# Antibody variants against the sulfur carrier protein ThiS

A glutamate on a short helix marks the site that this antibody Fv was modelled against on ThiS, a bacterial sulfur carrier protein. Leucines flank the glutamate, and the loop that follows mixes polar and hydrophobic side chains. Every structure and every effect on binding described here was computed, not measured.

Target sequence: MRIFVNGKEQTFAKGITVSGLLELLNIKLHGIAVELNLEIVPKSRYAETVLRDSDKIEIVQMVGGG

Starting antibody: VH: QVQLQESGPGLVKPSQTLSLTCSFSGFSLSTGGMGVGWIRQPSGKGLEWLAHINMYDIKFYNPSLKSRLTISKDTSKNQVSLKITSVTAADTAVYFCARFVFDLYAFDSWGQGTLVTVSS VL: DIQMTQSTSSLSASVGDRVTITCRASQSIDGDLNWYQQKPGKAVKLLIYWADSLASGVPSRFSGSGSGTDYTLTISSLQQEDFATYFCQQSLDDSLTFGQGTKLEIK

Computed backbone of the complex, before any changes:
């Protein structure tokens, strides 16, 4: 299954969720926001949101200083 | 109720390989967001993280020790194992296994620990 | 590796006291800091994650604060069961380094 992560094409197993993708890429949840096909995915929905072939996911670090 | 229990040899001779097993219940590595890791504590000293593994079989190792460490899992048995090669007296410690929770980036449930002594 | 320093190895306090334990990182860790409690013969407990978030089941007398390199754990009114050793741990990078620990003893 091909997905675009921050504009770069990558291959993942079918059935992976947003939470599974973040864990696989080791992207910590603290301070991030996720946009899937131009819609915000709230953190409470990461585990139930299944990715599909050719999905476009944007993972953004929220500004916090630092 | 999350429970973890360490099993180890008690005594290991220098230059041998130390093998540890963590048996756990109340959660599974077949569901995402959970992992199991190992932390050790030499007598009278602080805690040292060694390794952890997640459901995707992605392995994370303490950079200073990674050449000597191997972590593996058996999801069907609810077990995680750690091997440490070429042990010395510096590896004498209490060894803990603990559940790693990805969403917290922390170890939220720990076993009681098992003492391993490296002695000739 | 990010080094974590707990400058106080041991503190003496009485039941009812307000206790503050400090932890300093060798570089800014953006609040990616955990606190753990260790008692002899007992499993280690997670108290705080992300510097100030209370873990499930932890009494509200525990709190965490800090930013950048400087972090604190506070016990607002010390109870008999709080005498233990407390460790901080940075969770920013994959070295997951612990502080040396601060032992809280009965005065």
């Amino acid at each position: 299954m091909r997905i675009f992560v921050n504009g770069k094409e990558q291959t993942f197993a079918k059935g992976i969720t947003v939470s599974g993708l973040l864990e696989l890429l080791n992207i910590k949840l603290h301070g991030i926001a996720v946009e899937l096909n131009l819609e915000i995915v709230p953190k409470s929905r990461y585990a139930e949101t299944v990715l599909r072939d050719s999905d476009k996911i944007e993972i953004v670090q929220m500004v916090g200083g630092g | 109720q999350v429970q973890l229990q360490e099993s180890g040899p008690g005594l290991v001779k220098p230059s041998q390989t130390l093998s540890l097993t963590c048996s756990f219940s109340g959660f599974s590595l077949s569901t995402g967001g959970m992992g199991v890791g190992w932390i050790r504590q030499p007598s009278g000293k602080g805690l040292e993280w060694l390794a952890h593994i997640n459901m995707y079989d992605i392995k994370f190792y303490n950079p200073s020790l990674k050449s000597r460490l191997t972590i593996s899992k058996d999801t069907s048995k609810n077990q995680v194992s750690l091997k440490i090669t070429s042990v010395t007296a510096a590896d004498t410690a209490v060894y803990f296994c603990a559940r790693f929770v990805f969403d917290l980036y922390a170890f939220d449930s720990w076993g009681q620990g098992t003492l391993v002594t490296v002695s000739s | 590796d990010i080094q974590m320093t707990q400058s106080t190895s041991s503190l003496s306090a009485s039941v009812g006291d307000r206790v503050t334990i400090t932890c300093r990182a060798s570089q800014s860790i953006d609040g990616d800091l955990n606190w753990y409690q260790q008692k002899p013969g007992k499993a280690v407990k997670l108290l705080i994650y992300w510097a100030d978030s209370l873990a499930s089941g932890v009494p509200s007398r525990f709190s965490g604060s800090g930013s950048g390199t400087d972090y604190t754990l506070t016990i607002s009114s010390l109870q008999q069961e709080d005498f233990a050793t407390y460790f901080c741990q940075q969770s920013l990078d994959d070295s997951l380094t612990f502080g040396q620990g601060t032992k809280l003893e009965i005065k």

The prefixes H: and L: mark the heavy and light chains, and target residues carry no prefix. Numbering is sequential along each chain.

In the starting model, the heavy chain covered E23 and L24 of the helix and reached the loop from N26 to L29. The light chain met K28 and H30. Each variant was made from, and compared with, the parent sequence, meaning the best design up to that point.

Variant 1. H:G32->S added a small hydroxyl side chain in CDR-H1, where the glycine had only grazed E23. The predicted effect was neutral, and the change was not kept. The serine formed a hydrogen bond to E23, which may have done little more than replace bonds to water.

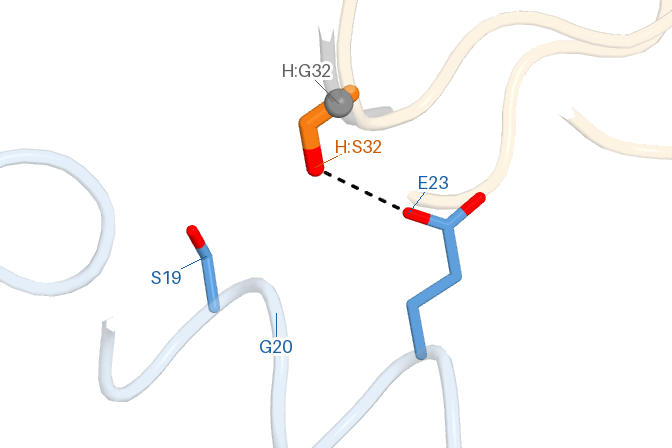
H:G32->S is shown near S19, G20 and E23, with the old residue gray, the new one orange and the target blue. In every panel, a dashed line is a polar contact in that particular model; only those that persist from model to model count as bonds in the text.

Variant 2. H:Y56->T shrank a CDR-H2 tyrosine that lay against E23 and L24, while H:D103->M replaced a CDR-H3 aspartate resting on L29. The pair gave a predicted loss and was dropped. The antibody could not be placed reliably, so its new contacts were unknown, and either change could have been responsible.

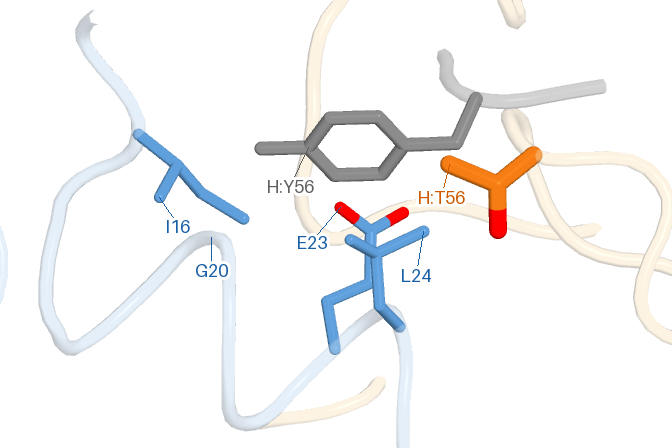
H:Y56->T is shown with I16, G20, E23 and L24.

Variant 3. H:Y56->N exchanged the same ring over E23 and L24 for a short amide, this time alone. The predicted effect was negative, so the tyrosine stayed. No dependable model of the complex emerged, but a small polar group would probably cover less of the helix than a broad ring.

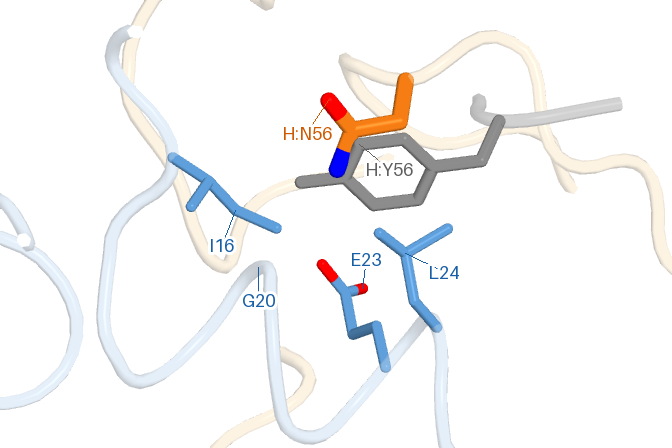
H:Y56->N is shown with I16, G20, E23 and L24.

Variant 4. L:D30->L removed a negative charge in CDR-L1, where the aspartate had brushed the target's H30 and G65. Predicted binding was essentially unchanged, and the parent sequence stood. The leucine made only glancing contact with H30 and V63, suggesting a position too peripheral for its chemistry to matter much.

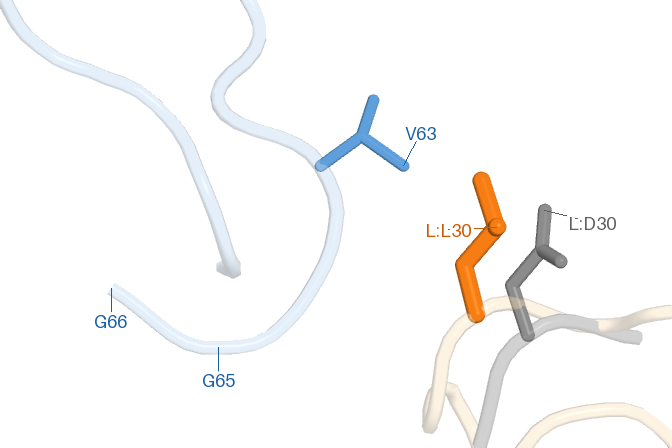
L:D30->L appears beside V63, G65 and G66.

Variant 5. H:G32->V put a branched hydrophobic side chain on the glycine that skimmed E23. Alongside it, L:L92->Y replaced a CDR-L3 leucine that had a backbone hydrogen bond with K28. The result was a large predicted gain, and both changes entered the parent sequence. The valine settled against S19 and G20, H:Y56 gained a hydrogen bond to the G20 backbone, and L:Y92 kept the bond with K28. Fuller coverage of the start of the helix is a plausible reason, although neither change was tested alone.

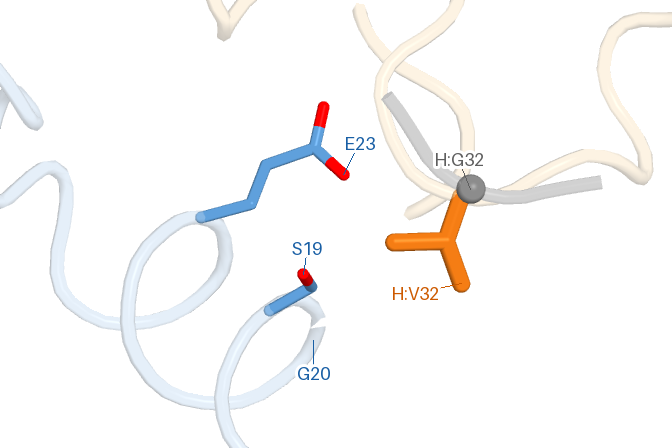
H:G32->V is shown near S19, G20 and E23.

Variant 6. H:F102->L altered the CDR-H3 phenylalanine nestled among L22, E23, N26 and L29. A large predicted loss followed, and the phenylalanine was retained. The variant's position on the target was uncertain. Since leucine is also hydrophobic, the junction of helix and loop probably favored the ring's size and flat shape.

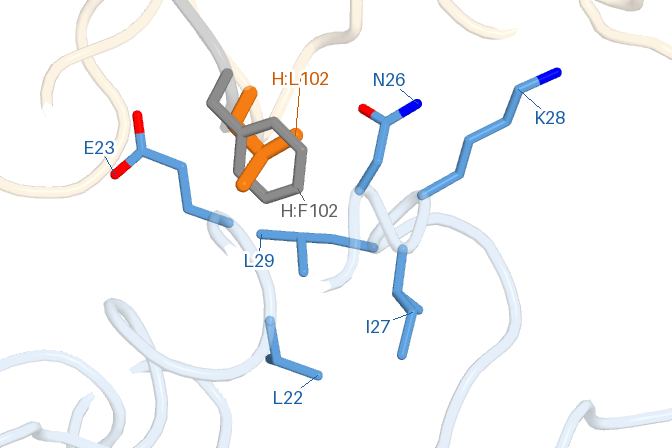
H:F102->L is shown among L22, E23 and the loop from N26 to L29.

Variant 7. H:V32->Y and H:G33->N enlarged neighbouring CDR-H1 residues: the valine sat against S19 and G20, and the glycine made a backbone hydrogen bond to E23. The predicted effect was strongly negative, and neither change was kept. There was no trustworthy structure to inspect. Tyrosine may have crowded the helix, or asparagine may have disturbed a backbone shape that glycine allowed.

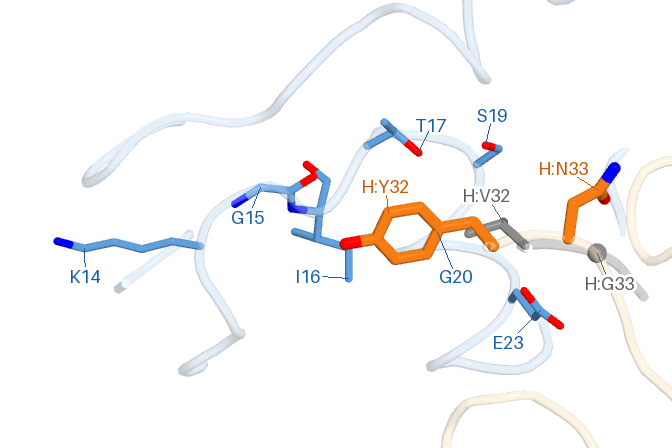
H:V32->Y and H:G33->N appear with K14 to T17, S19, G20 and E23.

Variant 8. H:V32->A trimmed the valine touching S19 and G20, and H:I58->L moved the branch point of a CDR-H2 side chain lying on L24. Together they produced a predicted loss, leaving the parent sequence as it was. The alanine merely grazed E23, while the leucine still met L24. Elsewhere, L:W50 traded contact with L29 for K28. Lost packing at the start of the helix seemed the likeliest cause, but the changes were not separated.

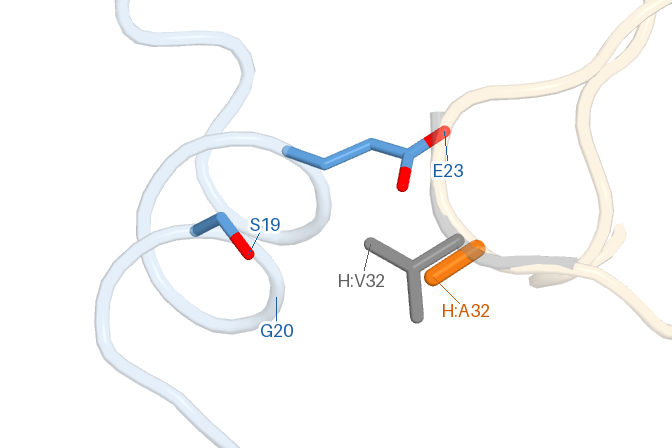
H:V32->A is shown near S19, G20 and E23.

Variant 9. H:M55->S replaced a long CDR-H2 methionine that scarcely reached E23. The predicted effect was positive, and this variant became the parent sequence. The serine made a hydrogen bond to E23, and a hydroxyl likely suited the carboxylate better than a flexible, largely nonpolar chain. A similar bond from H:S32 had brought no predicted gain, so its value apparently depended on its position and on what it replaced.

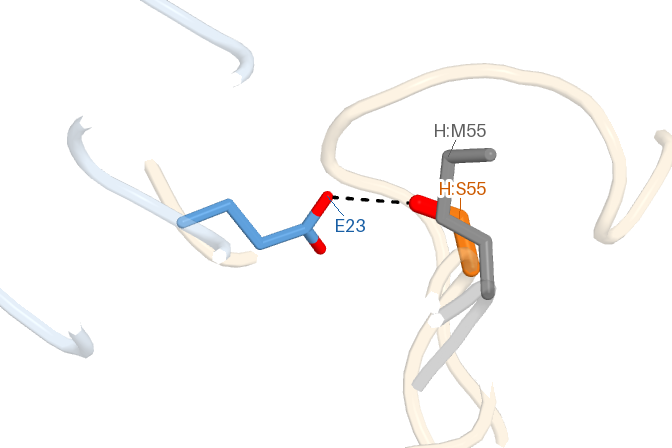
H:M55->S is shown beside E23.

Variant 10. H:Y56->L put an aliphatic side chain in place of the tyrosine, which now spanned G20, E23 and L24. The predicted loss was large, and the change was discarded. Leucine still touched E23 and L24 but missed G20. H:V32 also lost contact with G20, and H:F102 with I27, suggesting that the tyrosine helped seat the neighbouring loops.

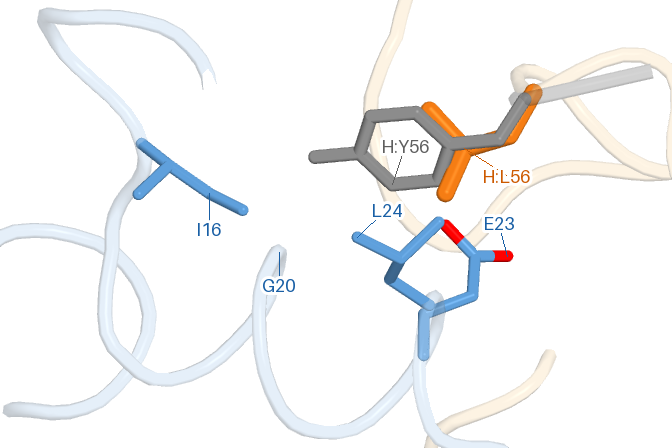
H:Y56->L is shown with I16, G20, E23 and L24.

Variant 11. H:Y56->I replaced that tyrosine over G20, E23 and L24, while L:D30->H changed the aspartate at the fringe of the target's H30. This pair had a strongly negative predicted effect and was set aside. The isoleucine reached only L24, and the new histidine remained marginal. H:V32 came away from S19, H:N54 from E23 and H:I58 from L24. The earlier single changes at both positions pointed to removal of the tyrosine as the more likely cause.

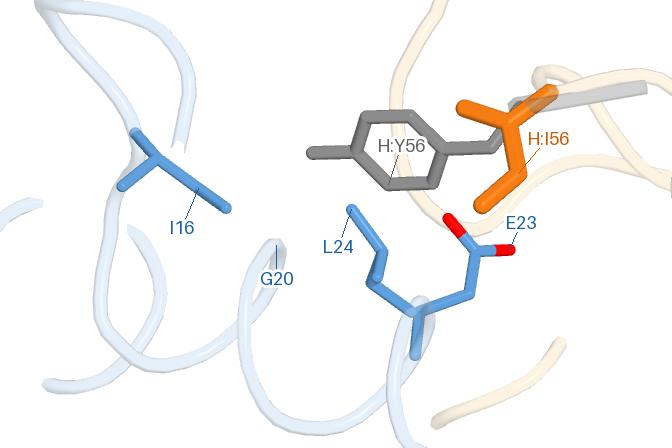
H:Y56->I is shown with I16, G20, E23 and L24.

Variant 12. L:W50->H reduced the CDR-L2 tryptophan that lay across the target's L29 and H30. It brought a predicted loss, so the tryptophan remained. The histidine kept contact with H30 but not L29, probably because its smaller, more polar ring could not cover the leucine as the indole had.

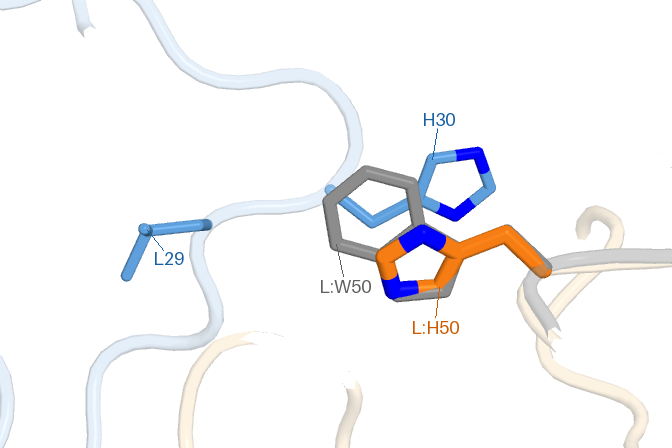
L:W50->H appears beside the target's L29 and H30.

Variant 13. H:F60->L changed the CDR-H2 phenylalanine resting against N26. The predicted effect was strongly negative, and the parent sequence was unchanged. Leucine hardly reached N26, and H:V32 lost its contact with S19 and G20. An aromatic face can lie flat against an amide, and losing that support may have shifted the antibody along the site.

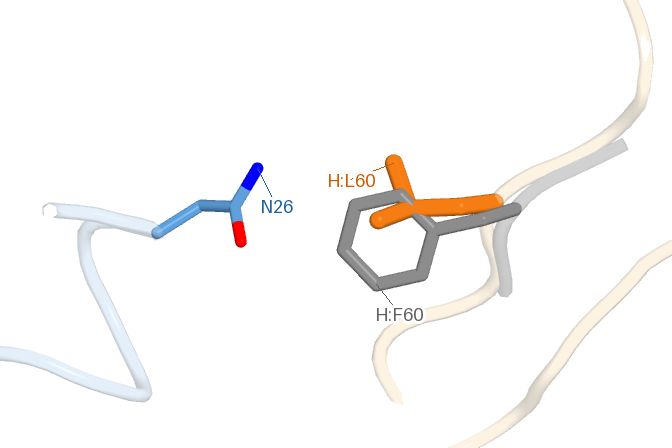
H:F60->L is shown beside N26.

Variant 14. H:F60->T and H:F102->R replaced the ring on N26 and the ring among L22, E23, N26, I27 and L29, respectively. The outcome was a large predicted loss, and both were dropped. The complex could not be modelled with confidence. Arginine could in principle pair with E23, but the result agreed with the earlier signs that both positions favored phenylalanine.

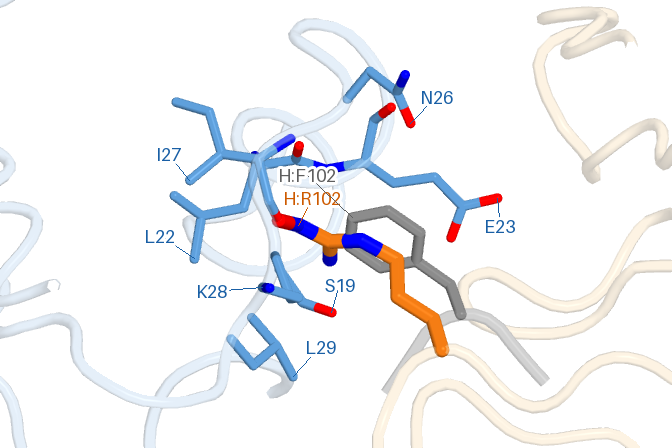
H:F102->R is shown among S19, L22, E23 and the loop from N26 to L29.

Variant 15. H:G33->T added a branched side chain to the glycine whose backbone bonded to E23, and H:F60->Y added a hydroxyl to the ring against N26. A large predicted loss ruled out carrying them forward. With the binding geometry unresolved, contacts could not explain it. Both variants that replaced H:G33 fared badly, hinting at little room there, but each carried another change.

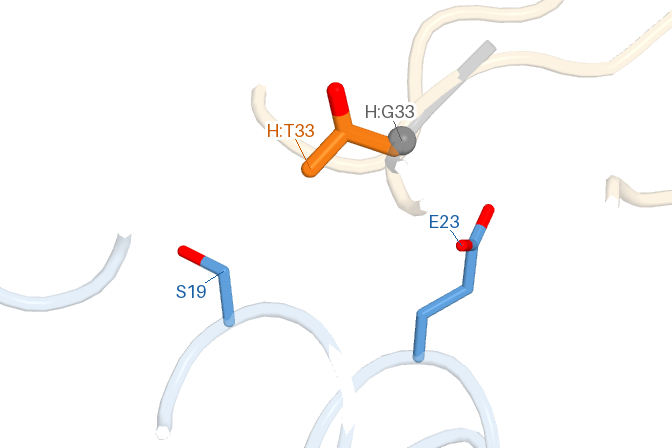
H:G33->T, laid onto the earlier design's pose, is shown with S19 and E23.

The best design overall was variant 9, which carried H:G32->V, H:M55->S and L:L92->Y. It showed a large predicted gain over the start, and its interface was modelled with moderate confidence.

Final antibody: VH: QVQLQESGPGLVKPSQTLSLTCSFSGFSLSTVGMGVGWIRQPSGKGLEWLAHINSYDIKFYNPSLKSRLTISKDTSKNQVSLKITSVTAADTAVYFCARFVFDLYAFDSWGQGTLVTVSS VL: DIQMTQSTSSLSASVGDRVTITCRASQSIDGDLNWYQQKPGKAVKLLIYWADSLASGVPSRFSGSGSGTDYTLTISSLQQEDFATYFCQQSYDDSLTFGQGTKLEIK

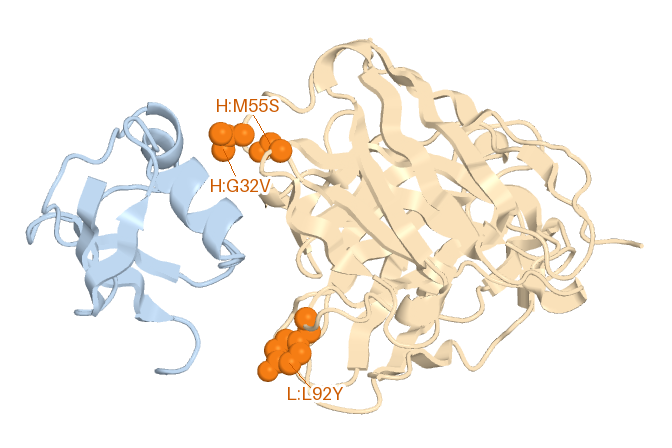
The whole final complex is shown with the target pale blue, the antibody pale orange and the side chains that differ from the start as orange spheres.

Along the helix, the predictions favored a compact hydrophobic residue, H:V32, against S19 and G20, although its gain came jointly with L:Y92. Around E23 they favored the small hydroxyl of H:S55, beside H:N54 and the backbone bond from H:G33. The tyrosine H:Y56 spanned G20, E23 and L24, with H:I58 also on L24.

Toward the loop, they favored broad aromatic side chains: H:F102 at the junction with the helix, H:F60 on N26 and L:W50 over L29 and H30. Hydrogen bonds from H:Y105 to N26 and from L:D32 to H30 persisted but were never tested. The predictions argued against swapping the four tested aromatics for smaller or aliphatic residues and, less certainly, against a bulky residue at H:32 or any side chain at H:33.